Client: How does a small protein grip a site where positive charges, which favor water, lie beside greasy aromatic rings? My target is a tyrosine specific protein phosphatases domain-containing protein from a Candidatus Melainabacteria bacterium.

Target: MEILAVQSNDRVPIRNFSQVEPYLFRGGQPVKEGFFALNEMGVRTVISLRWGKKVIAAEKAAVEDLGMKFISIPLNYWNLPKQETVDMFLALIDDEANHPIYVHCFHGSDRTGILLAIFRMFRQGWSFSQSYDEMRKFGFHRFRLQNFKWWLRKFSRAHGFH

Starting minibinder: MTIKEVLLKIIEEVGEDDLEEVLEEVKKEGDAVVKFFQSQGVDIDNVDEIIEMLEAFIEEHKRRNQ

Modelled complex:
């Protein structure tokens, strides 16, 4: 894959789409055209962070109809991520049988940003500052989710990241 | 922010078809929901007004889709 293809997000019809690694992609909620694009790229696994039984069920059907694996890790706005959720997310990414992976929430910024910041720190040794800068690049809004930012800062410090 | 402004943001993400699940979560996780709304600048100490407003949104949604 050429570097120029990675930099051209307008060829994938998914809001806030980007390549994190050759095996890991991030973005917002795909529509039907977006799911077709993910499948054609060779994505094997879609991880949704959205919540809502009907929204999840509809996406599961759409993803599996195309032959991709669907995994739901629902995150709402008042239950901060638990250690078990972090461990499960990282284990899913570690498992090469899932690759390539697309991870998303609704906008592809807040919940997706939090978990990918954790991936950057725990798997790639990024500092909190580097990880938070990436969260902001993809639209993380500190005024709307201050409790998640504060939690992430505390969580990262407890695990030795600065 | 107001209670309504926070709820409308949640509804945008969850969708109106899942509002009954949101209501169930608010009833089940009342303390955590209060803390979340407080973090958004809403001055409340319980979920009663949130529940009332959610019930109104649910009833209006049902009425529109009859």
């Amino acid at each position: 894959m050429e570097i120029l293809a990675v930099q051209s997000n307008d060829r994938v019809p998914i809001r806030n789409f980007s390549q994190v690694e050759p095996y890991l992609f991030r973005g917002g909620q795909p529509v039907k055209e977006g799911f077709f694009a993910l499948n054609e790229m060779g994505v094997r696994t879609v991880i949704s962070l959205r919540w809502g039984k009907k929204v999840i069920a509809a996406e599961k059907a759409a993803v599996e109809d195309l032959g991709m694996k669907f995994i739901s890790i629902p995150l709402n706005y008042w239950n901060l991520p638990k250690q078990e959720t972090v461990d499960m997310f990282l284990a899913l990414i570690d498992d090469e049988a899932n690759h390539p992976i697309y991870v998303h929430c609704f906008h592809g910024s807040d919940r997706t940003g939090i978990l990918l910041a954790i991936f950057r720190m725990f798997r790639q040794g990024w500092s909190f500052s580097q990880s938070y800068d990436e969260m902001r690049k993809f639209g993380f809004h500190r005024f709307r989710l201050q409790n998640f930012k504060w939690w992430l800062r505390k969580f990262s410090r407890a695990h030795g990241f600065h | 922010m107001t209670i309504k402004e926070v709820l409308l943001k949640i509804i945008e993400e969850v969708g109106e078809d899942d509002l009954e699940e949101v209501l169930e979560e608010v009833k089940k996780e009342g303390d955590a929901v209060v803390k979340f709304f407080q973090s958004q600048g809403v001055d409340i100490d319980n979920v009663d007004e949130i529940i009332e407003m959610l019930e109104a949104f649910i009833e209006e949604h049902k009425r529109r889709n009859q």

Consultant: The starting binder lays two helices and their connecting loop across that site. All binding effects here come from assessing computer-modelled interfaces, so neither structures nor outcomes are measured.

Client: Does glutamine in place of the binder's Glu12 push affinity up or down?

Consultant: Down, by prediction, so the starting design remains the incumbent. Both side chains rest against the target's Phe106. The lost negative charge may matter near this basic site, but the contacts don't show why.

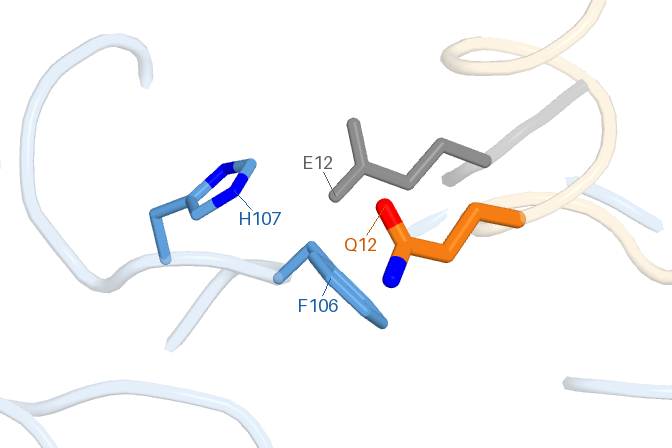
Glutamine in place of Glu12 near the target's Phe106 and His107, with the old side chain gray, the new one orange and target residues blue. These views use one predicted model apiece and draw its polar contacts as dashes; the text follows the consensus of the predictions, so the two can differ.

Client: How should aspartate in place of Glu13, in the first helix, rank against the incumbent?

Consultant: Above it in predicted binding, and it becomes the incumbent. Like glutamate, aspartate forms a salt bridge with the target's Arg111, hydrogen-bonds to Arg50 and Tyr77, and touches Tyr77 and Phe106. It adds a salt bridge to Arg50 and a hydrogen bond to Trp51. The shorter chain seems to put the charge where both arginines can share it.

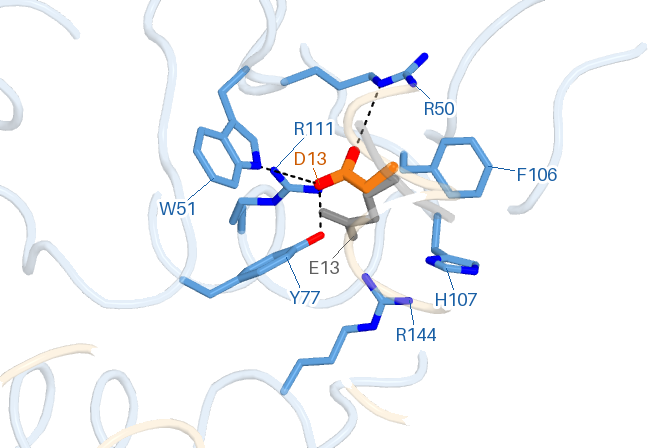
Aspartate in place of Glu13, with the target's Arg50, Trp51, Tyr77, Phe106 and Arg111.

Client: Would tyrosine in place of Val14 bind better or worse?

Consultant: Worse, in the model. Tyrosine keeps valine's contact with the target's Trp51 and reaches Gly52, but the binder's Asp18 loses its hold on the target's Gly52, Lys53 and Val55. The ring may crowd the binder's loop aside.

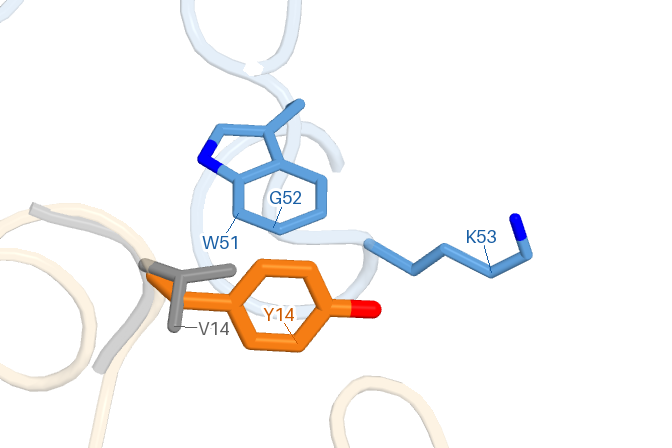
Tyrosine in place of Val14, with the target's Trp51, Gly52 and Lys53.

Client: Is leucine in place of Phe36, in the second helix, an upgrade?

Consultant: It is a predicted sideways move, so phenylalanine stays. Both lie against the target's Tyr77 and Trp78, suggesting that this packing doesn't require an aromatic ring.

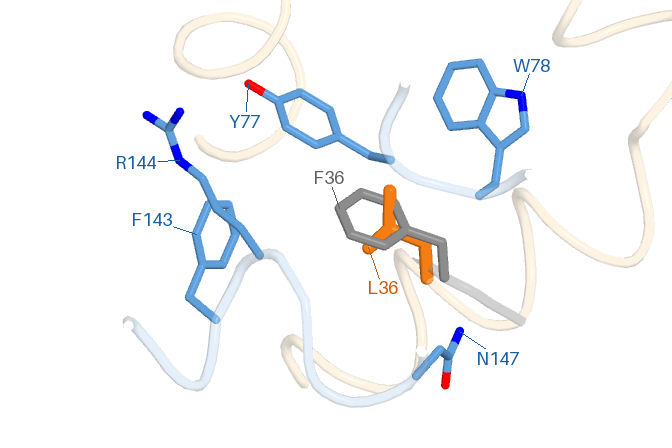
Leucine in place of Phe36, with the target's Tyr77, Trp78, Phe143 and Arg144.

Client: Would lysine in place of Glu21 disrupt binding?

Consultant: No, modelled binding looks undisturbed, and the incumbent stands. A hydrogen bond to the backbone of the target's Lys53 gives way to contact with Trp51. This position apparently tolerates either charge.

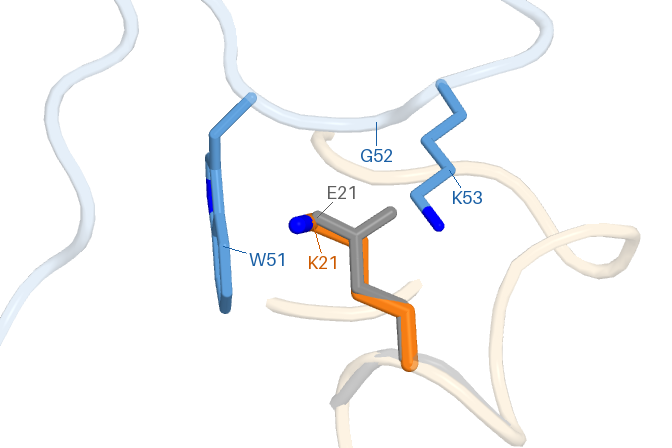
Lysine in place of Glu21, with the target's Trp51, Gly52 and Lys53.

Client: Which way does phenylalanine in place of Met1 move affinity?

Consultant: Neither way, the prediction suggests, so methionine stays. Neither residue at this end of the binder touches the target consistently.

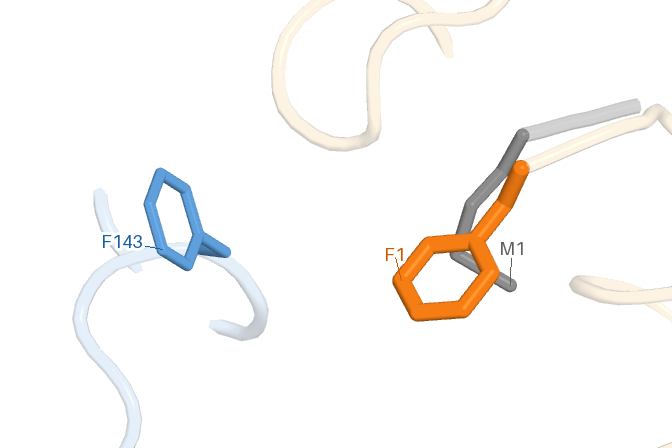
Phenylalanine in place of Met1, with the target's Phe143.

Client: Where does tyrosine in place of Asp13 rank?

Consultant: Far below the incumbent in predicted binding. The model finds no convincing way to dock this design, so its contacts are unknown. Presumably a bulky, neutral ring cannot stand in for a small anion between the target's Arg50 and Arg111.

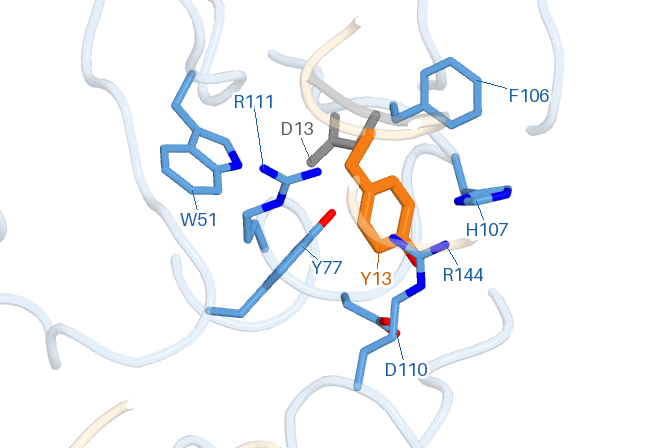
Tyrosine in place of Asp13, overlaid on the earlier design's pose, with the target's Trp51, Tyr77, Phe106 and Arg111.

Client: Does aspartate in place of Ala32 bind better or worse?

Consultant: Worse, as computed. Alanine sits against the target's Trp78, whereas aspartate only grazes it and Asn79, and the binder's Glu25 loses hydrogen bonds to the target's Asn76 and Trp78. A carboxylate is probably a poor neighbor for that ring's greasy surface.

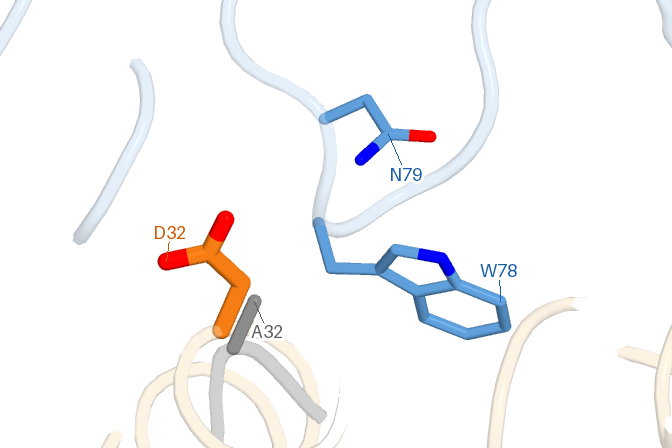
Aspartate in place of Ala32, with the target's Trp78 and Asn79.

Client: Is aspartate in place of Glu25 an upgrade?

Consultant: Yes, a predicted upgrade, and it is carried forward. Glutamate hydrogen-bonds to the target's Asn76, Trp78 and Asn79, while aspartate keeps only the bond to Trp78. However, the binder's Val22 and Val26 now meet that tryptophan, and its Glu21 gains a salt bridge to the target's Lys53. The shorter chain may let the helix settle closer, outweighing the lost bonds.

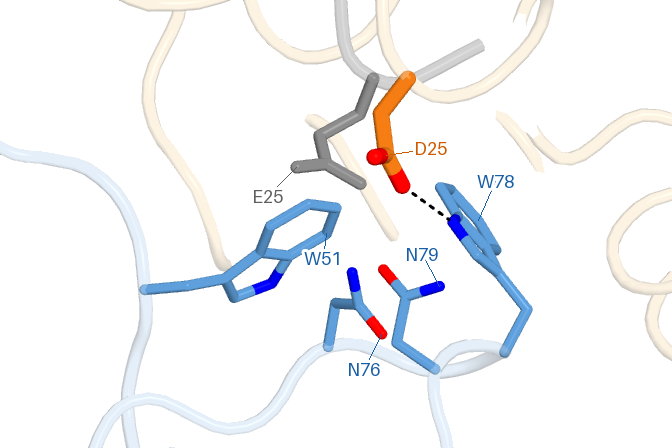
Aspartate in place of Glu25, with the target's Trp51, Asn76, Trp78 and Asn79.

Client: Would aspartate in place of Gly15, in the loop, disrupt binding?

Consultant: Yes, predicted binding weakens. Glycine just brushes the target's Val55. Aspartate touches Lys54 without forming a salt bridge, and the binder's Glu21 loses its bridge to the target's Lys53. The turn may need glycine's backbone freedom.

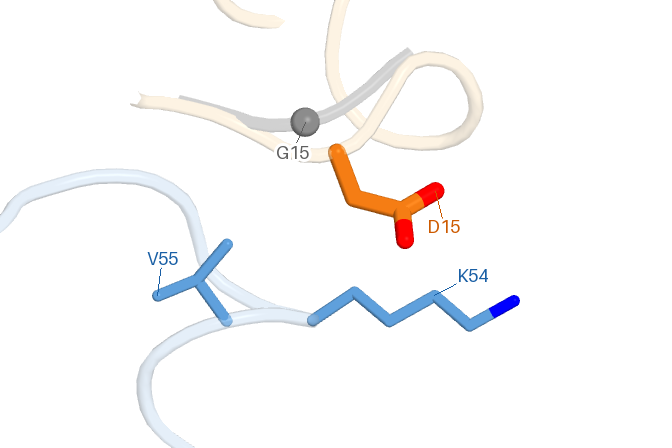
Aspartate in place of Gly15, with the target's Lys54 and Val55.

Client: Does phenylalanine in place of Ala32 raise or lower affinity?

Consultant: Neither, it seems from the model, so alanine stays. Both touch the target's Trp78, while contacts around its Trp51 are reshuffled. Given the aspartate result, nonpolar character appears to matter more here than size.

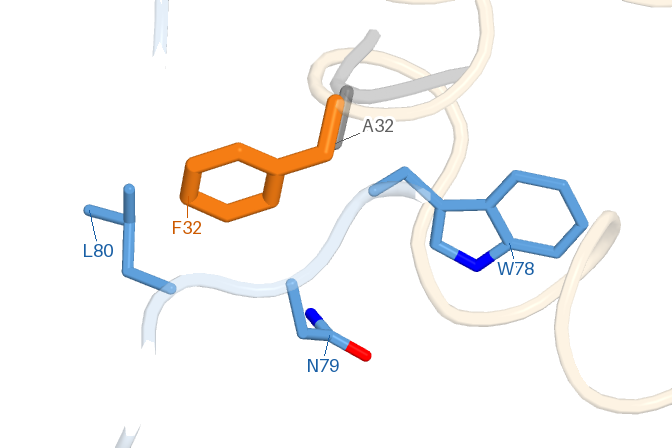
Phenylalanine in place of Ala32, with the target's Trp78, Asn79 and Leu80.

Client: How does asparagine in place of Asp13 rank?

Consultant: Far below the incumbent, by prediction. Asparagine has nearly the same shape and still hydrogen-bonds to the target's Arg50, Tyr77 and Arg111, but both salt bridges and the bond to Trp51 vanish. That points to the negative charge itself as what this pocket needs.

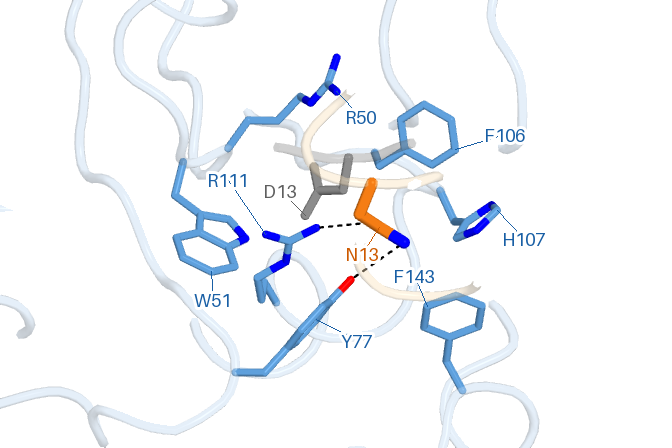
Asparagine in place of Asp13, with the target's Arg50, Trp51, Tyr77 and Arg111.

Client: Would leucine in place of Val33 bind better or worse?

Consultant: Far worse, in the model. Leucine still touches the target's Trp78, but the binder's Val22, Asp25 and Val26 all lose that ring. One extra carbon may be enough to wedge it away from the helix.

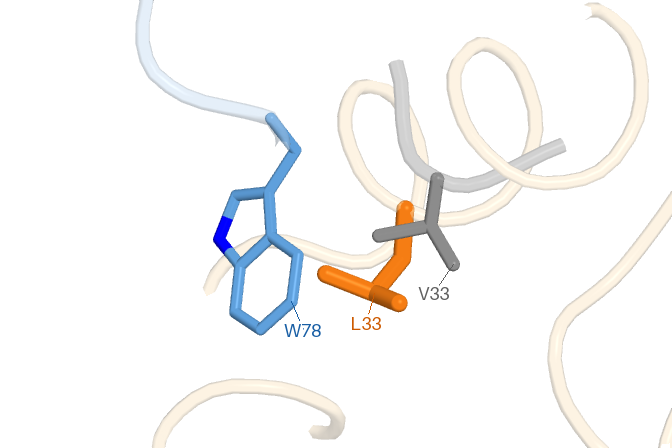
Leucine in place of Val33, with the target's Trp78.

Client: Is aspartate in place of Val33 an upgrade?

Consultant: No, it is a large predicted downgrade, and no dependable bound arrangement emerges. Burying a charge where valine meets the target's Trp78 is probably too costly.

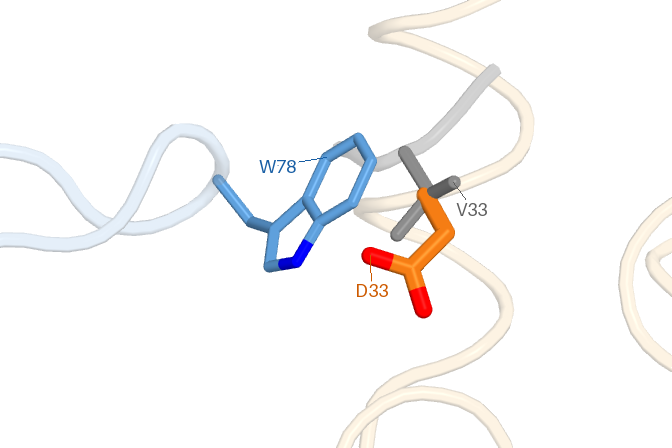
Aspartate in place of Val33, with the target's Trp78.

Client: Would tryptophan in place of Phe36 disrupt binding?

Consultant: No, it enhances predicted binding and joins the incumbent. Tryptophan gives up phenylalanine's contact with the target's Leu145, but keeps Tyr77 and Trp78 and adds a hydrogen bond to the Tyr77 backbone. Its ring NH is a donor that phenylalanine and leucine both lack, which may explain the gain. The binder's Val14 and Glu21 also pick up contacts, while its Ile10 loses some.

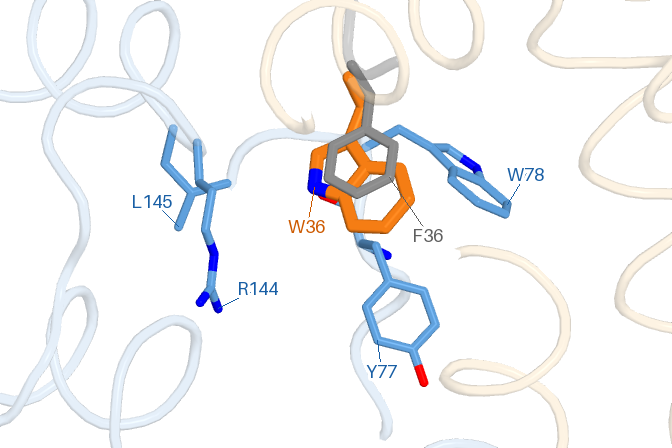
Tryptophan in place of Phe36, with the target's Tyr77, Trp78, Arg144 and Leu145.

Client: Does methionine in place of Val33 push affinity up or down?

Consultant: Sharply down, as computed. It still meets the target's Trp78, but the binder's Val14 loses the target's Tyr77, and Glu21 loses Trp51. As with leucine, a longer side chain seems to unsettle the surrounding fit, even when it is flexible.

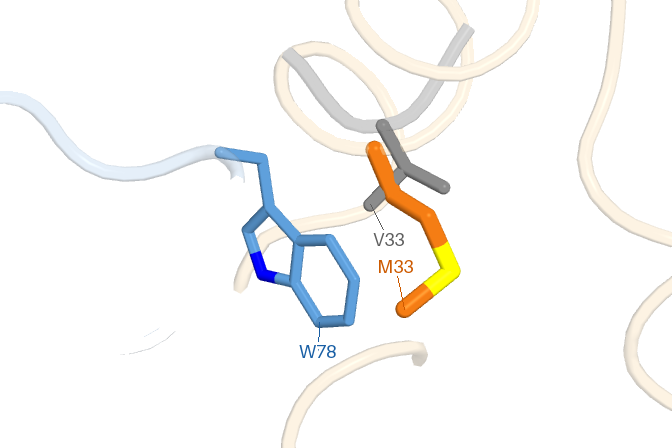
Methionine in place of Val33, with the target's Trp78.

Client: Where does valine in place of Asp25 rank?

Consultant: Far below the incumbent in predicted binding. In the incumbent, aspartate touches the target's Trp51 and hydrogen-bonds to Asn76 and Trp78. Valine touches both tryptophans but can make neither bond. So shortness alone seems insufficient, and the position probably also needs a hydrogen-bond acceptor.

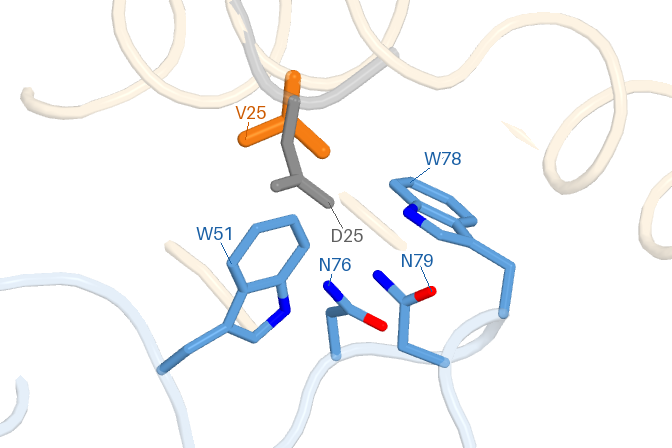
Valine in place of Asp25, with the target's Trp51, Asn76, Trp78 and Asn79.

Client: Which design comes out best overall?

Consultant: The one with aspartate in place of both Glu13 and Glu25, and tryptophan in place of Phe36. It is predicted to bind far better than the starting design, with a confidently modelled interface.

Final sequence: MTIKEVLLKIIEDVGEDDLEEVLEDVKKEGDAVVKWFQSQGVDIDNVDEIIEMLEAFIEEHKRRNQ

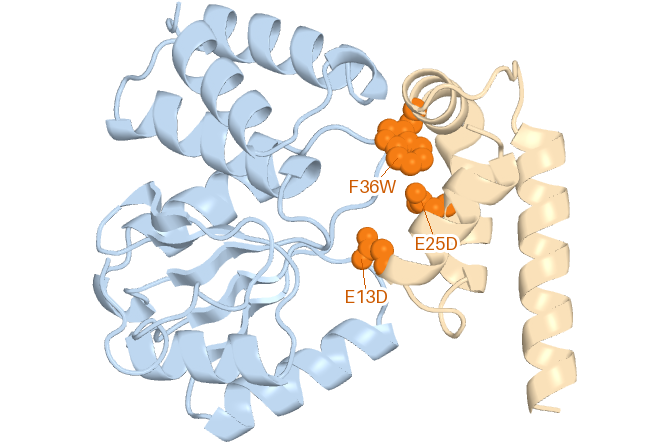
The whole final complex, with the target pale blue, the binder pale orange and side chains that differ from the start as orange spheres.

Client: What does this target want from a binder?

Consultant: The predictions favor a short anion at binder position 13, bridging the target's Arg50 and Arg111. Around the target's Trp78, they favor aspartate at binder position 25 for hydrogen bonding, a nonpolar residue at 32 and compact valine at 33. Tryptophan does best at 36, where it both packs against the target's Tyr77 and bonds to its backbone.

They also favor keeping the binder's Glu12, Val14 and Gly15, though each is compared with just one alternative, while positions 1 and 21 look tolerant. They argue against neutralizing position 13, putting a bulky ring at 14, making 25 nonpolar, lengthening 33, or placing a carboxylate at 32 or 33.